# Designing a minibinder for a Megasphaera DUF4406 protein

The surface covered on this target, a DUF4406 domain-containing protein from Megasphaera, is largely hydrophobic: two strands rich in phenylalanine and their adjoining loops, bordered by charged side chains. An 87-residue minibinder lays an extended segment along the strands and rests its helices alongside.

Target sequence: MKKKRLFYVSHPYGGNPENEKAVQDIIDEMSGRKLRPNSFIFMPFGDDSKFVSPIHILGSLYDAIPYIDGLDLCLSLLRRCDGIILCGDWQHSRGCMAEYGYAKASGIPVFFFPREA

Starting binder: SKKLERVKGNIRTIFIYPEESADLFNKFFKLIRKAKKGKATDKEIDEFVAIFPPILQPLVEAIILGEKLSPAEAKLFKKEMWKFLQQ

Folding the sequences together gives this model.
């Protein structure tokens, strides 16, 4: 019944391949493309929800443009999203903190993806 | 503890939750971990479960105890938990 929704996955990136993999694993799992055995996942989102991250915009451009220009592109995407999902060690990332601040200021709903216990 | 006799195998539980519900889900995760270690009391579990509407209570308890939800139970949990969080 609800329209498709788009969620912004905010995770530390820094051009780091380990962060790229972590983000992609999170997105695949939330999208149902990677199912671990004996898992239970609760998401307060519709089954037709889609997920995007800075890696979908920046990719190889990360090291080719000034940081602030990359952030500006990412905030432009976030502005079009129905929510932000904060993942990983986001509180120690300039980009994640900027995205969080933007979401709070613009009324975009904020969600958390828990770090593993 | 009578409830801890029911603690089951290693179920990986992930909740993506709204910021407004962070305290609730932090307690939920803490209790799940405590039950796995055999350190949760029946009283702690009952008090936490009682926070939820009756339809959710057996599902919340099952999750705390590491019991696997059926597909139907998982669907019901998702629907009713989202409804609860929006109130």
């Amino acid at each position: 019944m609800k329209k498709k929704r788009l969620f912004y996955v905010s995770h530390p990136y820094g051009g780091n391949p380990e962060n790229e993999k972590a983000v992609q694993d999170i997105i695949d799992e939330m999208s149902g493309r990677k199912l671990r055995p004996n898992s239970f996942i609760f998401m307060p989102f519709g089954d037709d929800s889609k997920f995007v991250s800075p890696i979908h915009i920046l990719g190889s451009l990360y090291d080719a443009i000034p940081y602030i220009d990359g952030l500006d592109l990412c905030l432009s995407l976030l502005r079009r999203c129905d929510g932000i999902i904060l993942c990983g060690d986001w509180q120690h990332s300039r980009g994640c903190m900027a995205e969080y601040g933007y979401a709070k200021a613009s009324g975009i709903p904020v969600f958390f993806f828990p770090r593993e216990a | 503890s009578k409830k801890l006799e029911r603690v089951k195998g290693n179920i990986r539980t992930i909740f993506i939750y709204p910021e407004e519900s962070a305290d609730l889900f932090n307690k939920f995760f803490k209790l799940i971990r405590k039950a796995k270690k055999g350190k949760a009391t029946d009283k702690e579990i009952d008090e936490f479960v009682a926070i939820f509407p009756p339809i959710l209570q057996p599902l919340v308890e099952a999750i705390i105890l590491g019991e696997k939800l059926s597909p139907a139970e998982a669907k019901l949990f998702k629907k009713e938990m989202w409804k609860f969080l929006q109130q």

All structures and outcomes here come from computer prediction, not from laboratory measurement. Each mutant alters the binder and is compared with the running best, initially the starting design.

## I14L + Y17G

What do leucine in the binder's strand and glycine in the following loop do?

Predicted binding is weaker. L14 keeps isoleucine's contacts, and G17 still hydrogen-bonds to the backbone of target F112. Glycine has no ring to lay against that residue, however, which may explain the decline.

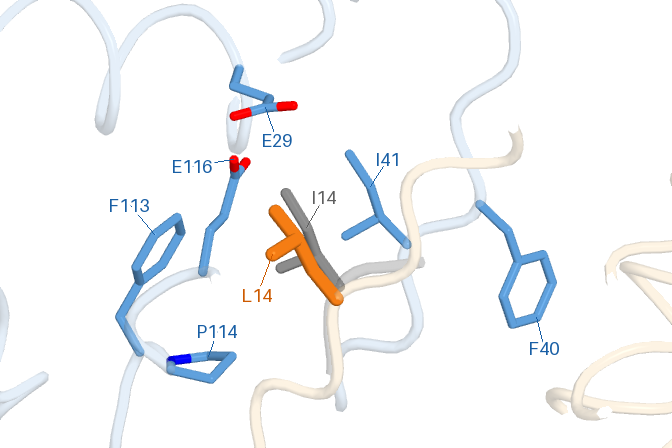
I14L near target F40, I41 and F113, with the old side chain gray, the new one orange and target residues blue. Dashes in these pictures mark polar contacts in a single prediction; a bond that most other predictions lack is treated as absent in the text.

## I14Y + E19L

How do a strand tyrosine and a loop leucine fare?

The mutant ranks lower. Y14 touches target R115 instead of P114. L19 cannot make glutamate's hydrogen bond to target Y100 or its salt bridge to K104, and binder R12 loses its salt bridge to target E29. These polar losses plausibly contribute.

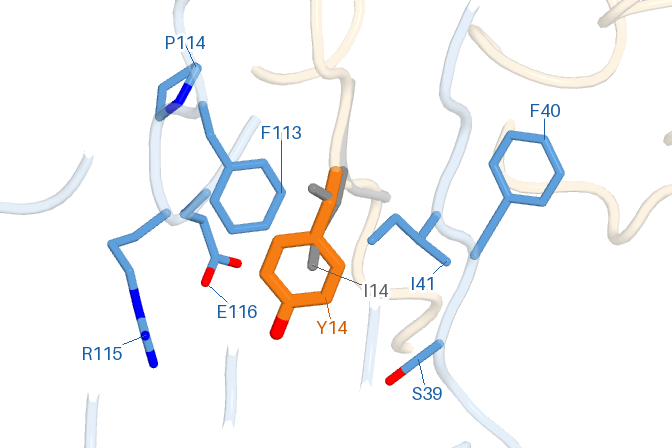
I14Y beside target I41, F113, P114 and R115.

## I11K + F29R

What comes of positive charges in a loop and the first helix?

Predicted binding strengthens, making this the running best. K11 only grazes target N38, which isoleucine rested against. R29 keeps phenylalanine's contact with target P114, reaches A117 and hydrogen-bonds to the backbone of R115. A long hydrogen-bond donor may suit the target's tail, though neither mutation is tested alone.

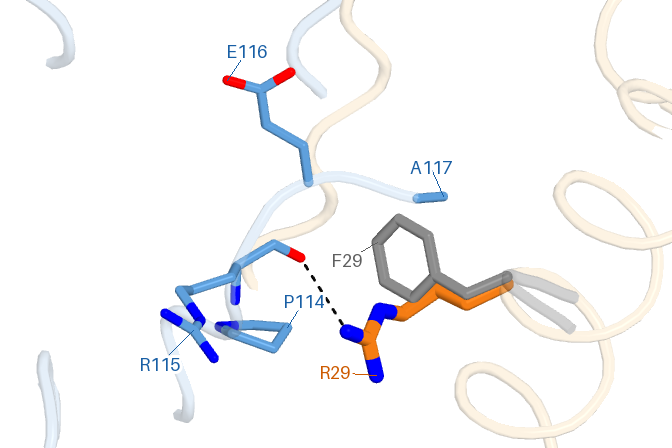
F29R with target P114, R115, E116 and A117.

## E19I + R29K

Can isoleucine replace the loop glutamate while lysine replaces the helix arginine?

This pair ranks far lower. I19 stays against target V110 and F112 but forms no polar bonds to Y100 or K104. K29 keeps the charge yet loses target R115 and A117. Either loss could matter.

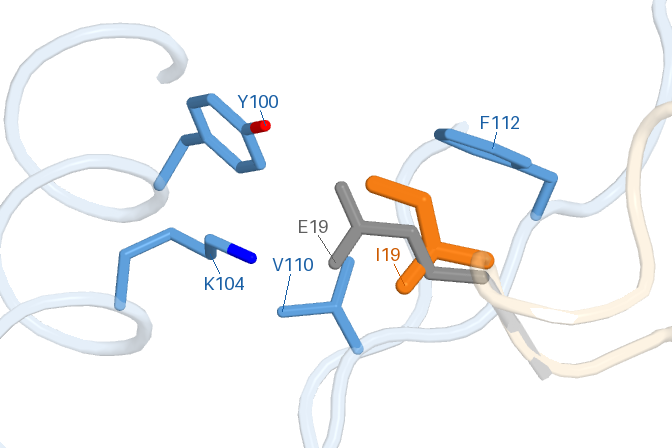
E19I among target Y100, K104, V110 and F112.

## K8E + K68R

What happens when two peripheral loop lysines change?

Predicted binding weakens. Binder position 8 has no lasting contact either way. R68 hydrogen-bonds to target N38, which lysine only brushed, and binder K11 also engages N38, while binder R12 loses a hydrogen bond to target S39. The contacts do not clearly explain the drop.

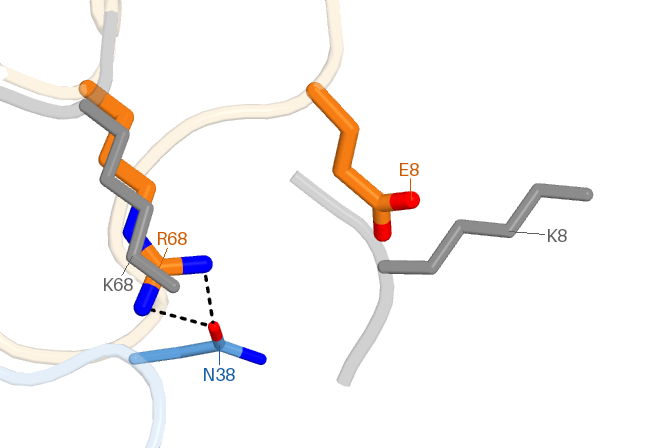
K68R and K8E, shown with target N38.

## Y17M + E19L

Can the loop take both methionine and leucine?

The mutant ranks far lower, and its position on the target is uncertain. It gives up the ring that met target F112 and P114 and the carboxylate that bound Y100 and K104, so the loop may be poorly anchored.

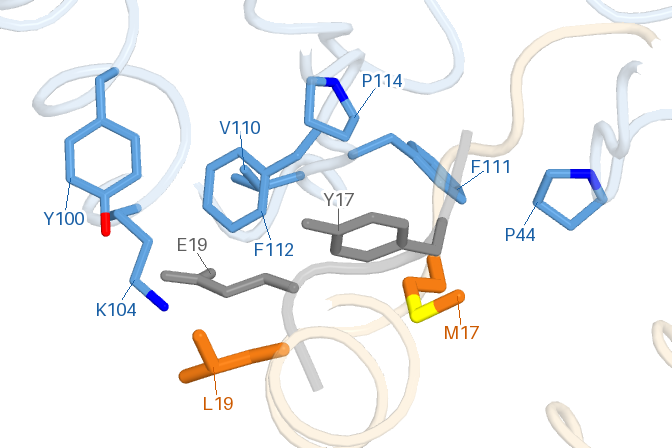
E19L and Y17M overlaid on the earlier design's pose, near target Y100, K104 and F112.

## N10P + W82V

What about proline before the strand and valine in the fourth helix?

The design ranks higher and becomes the running best. Where asparagine skimmed target N38, P10 nestles against S39 and F40, and neighbouring binder K11 gains a backbone hydrogen bond to N38. V82 touches target F42 as well as tryptophan's partner, P44. Proline may steady the strand's entrance, or the smaller valine may fit more closely.

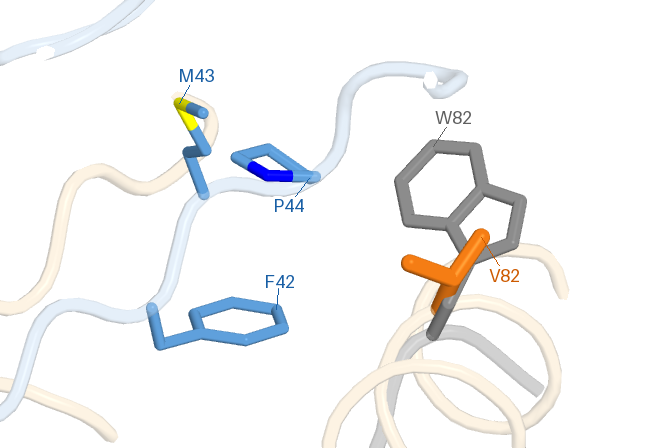
W82V beside target F42, M43 and P44.

## Y17F + K78N

How does removing the loop's hydroxyl and a helix charge play out?

Predicted binding is essentially unchanged, and the running best stands. F17 reproduces tyrosine's contacts with target F112 and P114. N78 still touches target F42 but loses lysine's salt bridge to D47 and hydrogen bond to the F45 backbone. Both hydroxyl and charge seem dispensable, unless their effects cancel.

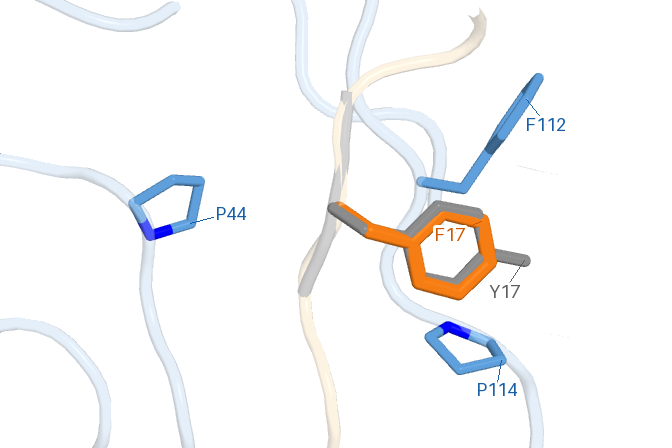
Y17F with target P44, F112 and P114.

## I14V + Y17D

What follows from a shorter strand residue and an acidic loop residue?

The ranking falls sharply, and no reliable binding arrangement emerges. Valine offers less bulk for target I41 and F113, while aspartate would put a charge where tyrosine met nonpolar F112 and P114. Both are plausible liabilities.

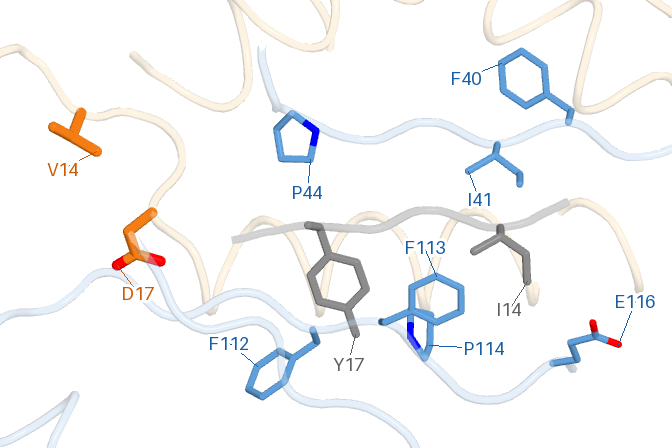
I14V and Y17D placed on the earlier design's pose, near target I41, F112, F113 and P114.

## I14T + F25W

How do threonine in the strand and tryptophan in the first helix compare?

Predicted binding is weaker. T14 preserves the backbone pairing with target F40 and F42 but loses E116, and W25 meets F42 just as phenylalanine did. Threonine's hydroxyl may sit poorly beside hydrophobic target I41 and F113.

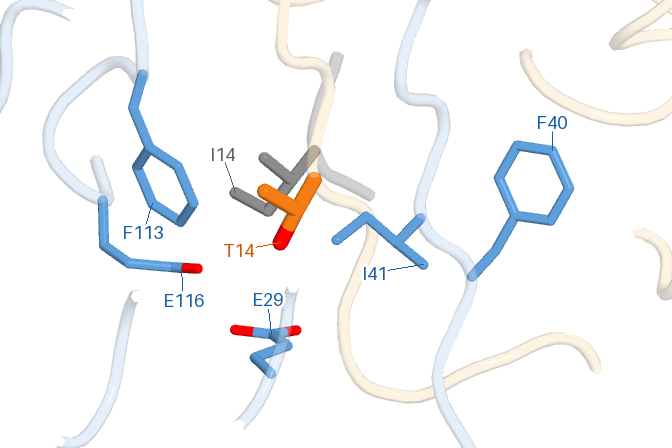
I14T near target F40, I41, F113 and E116.

## T13F + Y17H

What if the strand gains phenylalanine and the loop takes histidine?

This mutant ranks much lower and cannot be placed dependably. Binder T13 had only glancing contact with target F40. Histidine's smaller, more polar ring may cover target F112 poorly, but the added bulk of binder F13 could also be responsible.

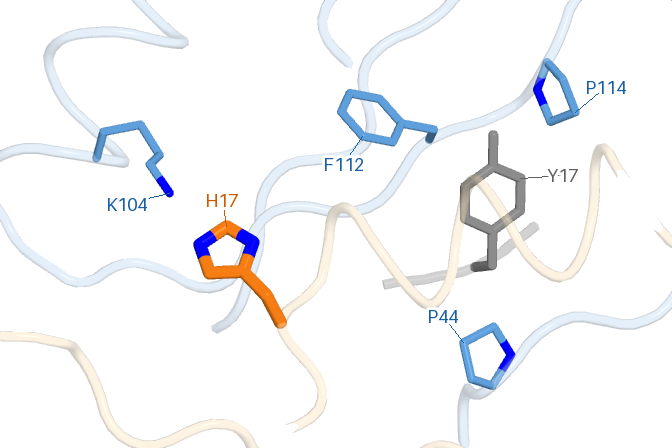
Y17H superimposed on the earlier design's pose, with target P44, K104, F112 and P114.

## A74P + F77Y

How does the fourth helix respond to proline and tyrosine?

Predicted binding is far weaker. Binder F77 lay against target F40 and F42, with A74 just brushing F40; neither replacement holds a lasting contact. Proline may distort the helix, and tyrosine's hydroxyl may be unwelcome in this greasy patch.

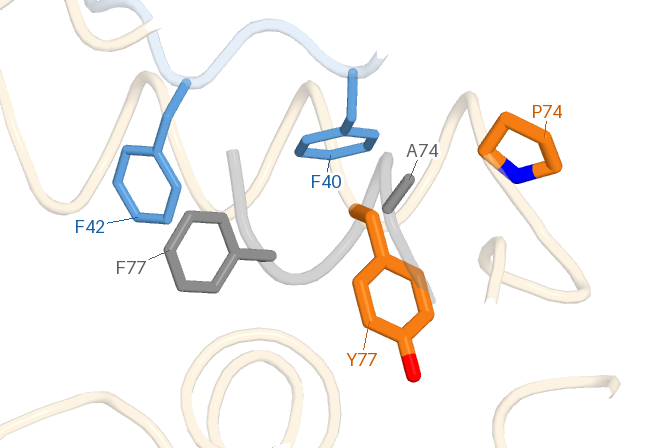
F77Y and A74P with target F40 and F42.

## E19V + V82I

What do valine in the loop and isoleucine in the fourth helix bring?

They rank far lower. I82 keeps valine's contacts with target F42 and P44, whereas V19 loses target Y100 and K104 entirely. Every hydrophobic replacement for binder E19 so far accompanies a decline, suggesting its carboxylate matters.

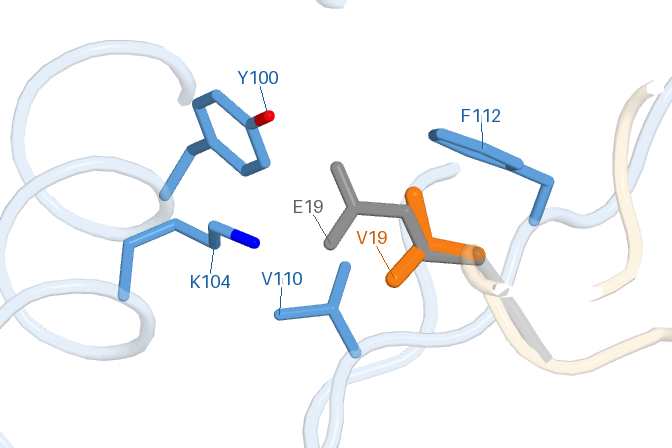
E19V with target Y100, K104, V110 and F112.

## Y17R + F77Y

Can arginine in the loop accompany tyrosine in the fourth helix?

Predicted binding drops steeply, with the docking left in doubt. Arginine replaces the ring against target F112 and P114, and tyrosine again adds a hydroxyl to the ring that met F40 and F42. Both may bring polarity to surfaces that favor little.

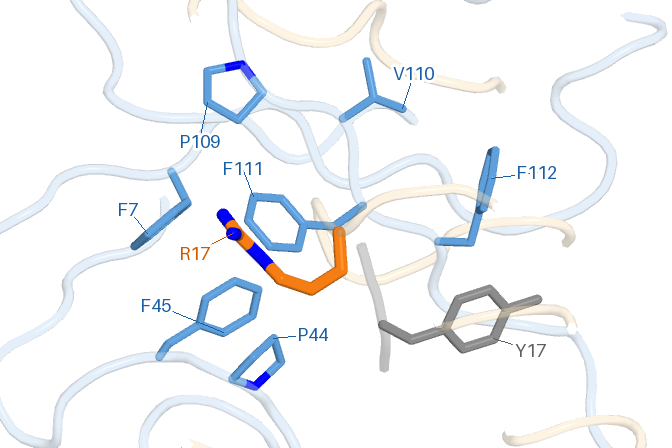
Y17R set on the earlier design's pose, near target P44, F111 and F112.

## F15L + K36Q

What is the effect of leucine in the strand and glutamine in the first helix?

Predicted binding is stronger, and this becomes the running best. L15 touches target F40, where phenylalanine touched F42. Binder I14 and I16 gain contact with target P114 and I41, respectively, so the strand may settle more snugly. Binder position 36 stays off the interface, though an indirect contribution is possible.

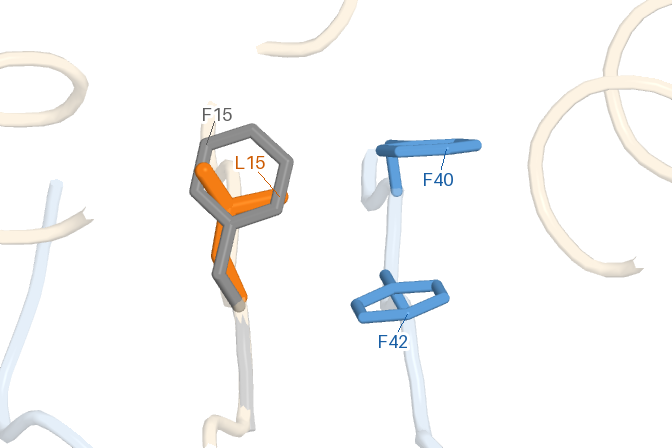
F15L beside target F40 and F42.

## R12W + P18W

How do tryptophans in the strand and the following loop perform?

The mutant ranks far lower. W12 contacts only target A117, losing arginine's salt bridge to E29, hydrogen bond to S39 and backbone pairing with N38 and F40. W18 keeps proline's contact with target F111 and adds P44. That gain probably cannot offset the loosened strand.

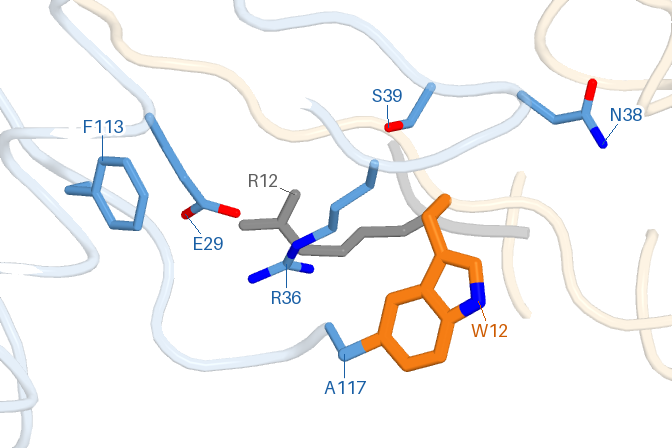
R12W with target E29, R36, N38, S39 and A117.

## The resulting design

The best design overall combines N10P + I11K + F15L + F29R + K36Q + W82V. It ranks far above the start, and its interface is predicted with confidence.

Final binder: SKKLERVKGPKRTILIYPEESADLFNKFRKLIRKAQKGKATDKEIDEFVAIFPPILQPLVEAIILGEKLSPAEAKLFKKEMVKFLQQ

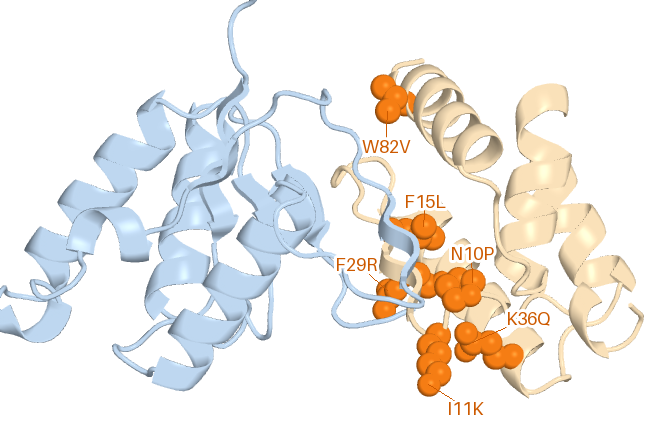
The final complex, with the target pale blue, the binder pale orange and side chains that differ from the start as orange spheres.

## What this target wants

Because the mutations come in pairs, preferences at single positions are inferences. The predictions favor a binder whose residues 11 to 19 pair backbone to backbone with target N38, F40, F42, V110 and F112.

Along that segment, they favor arginine at 12 for target E29 and S39, isoleucine at 14 for I41 and F113, tyrosine or phenylalanine at 17 for F112, and glutamate at 19 for Y100 and K104. Binder I16, never varied, fills a broad hydrophobic patch.

Around it, binder P10, L15, F77 and V82 give nonpolar cover to target F40 and F42, while binder R29 reaches target P114.

The changes to avoid, by these predictions, are hydrophobic residues at binder position 19, loss of the six-membered ring at 17, substitutions at 14, tryptophan at 12 and tyrosine at 77.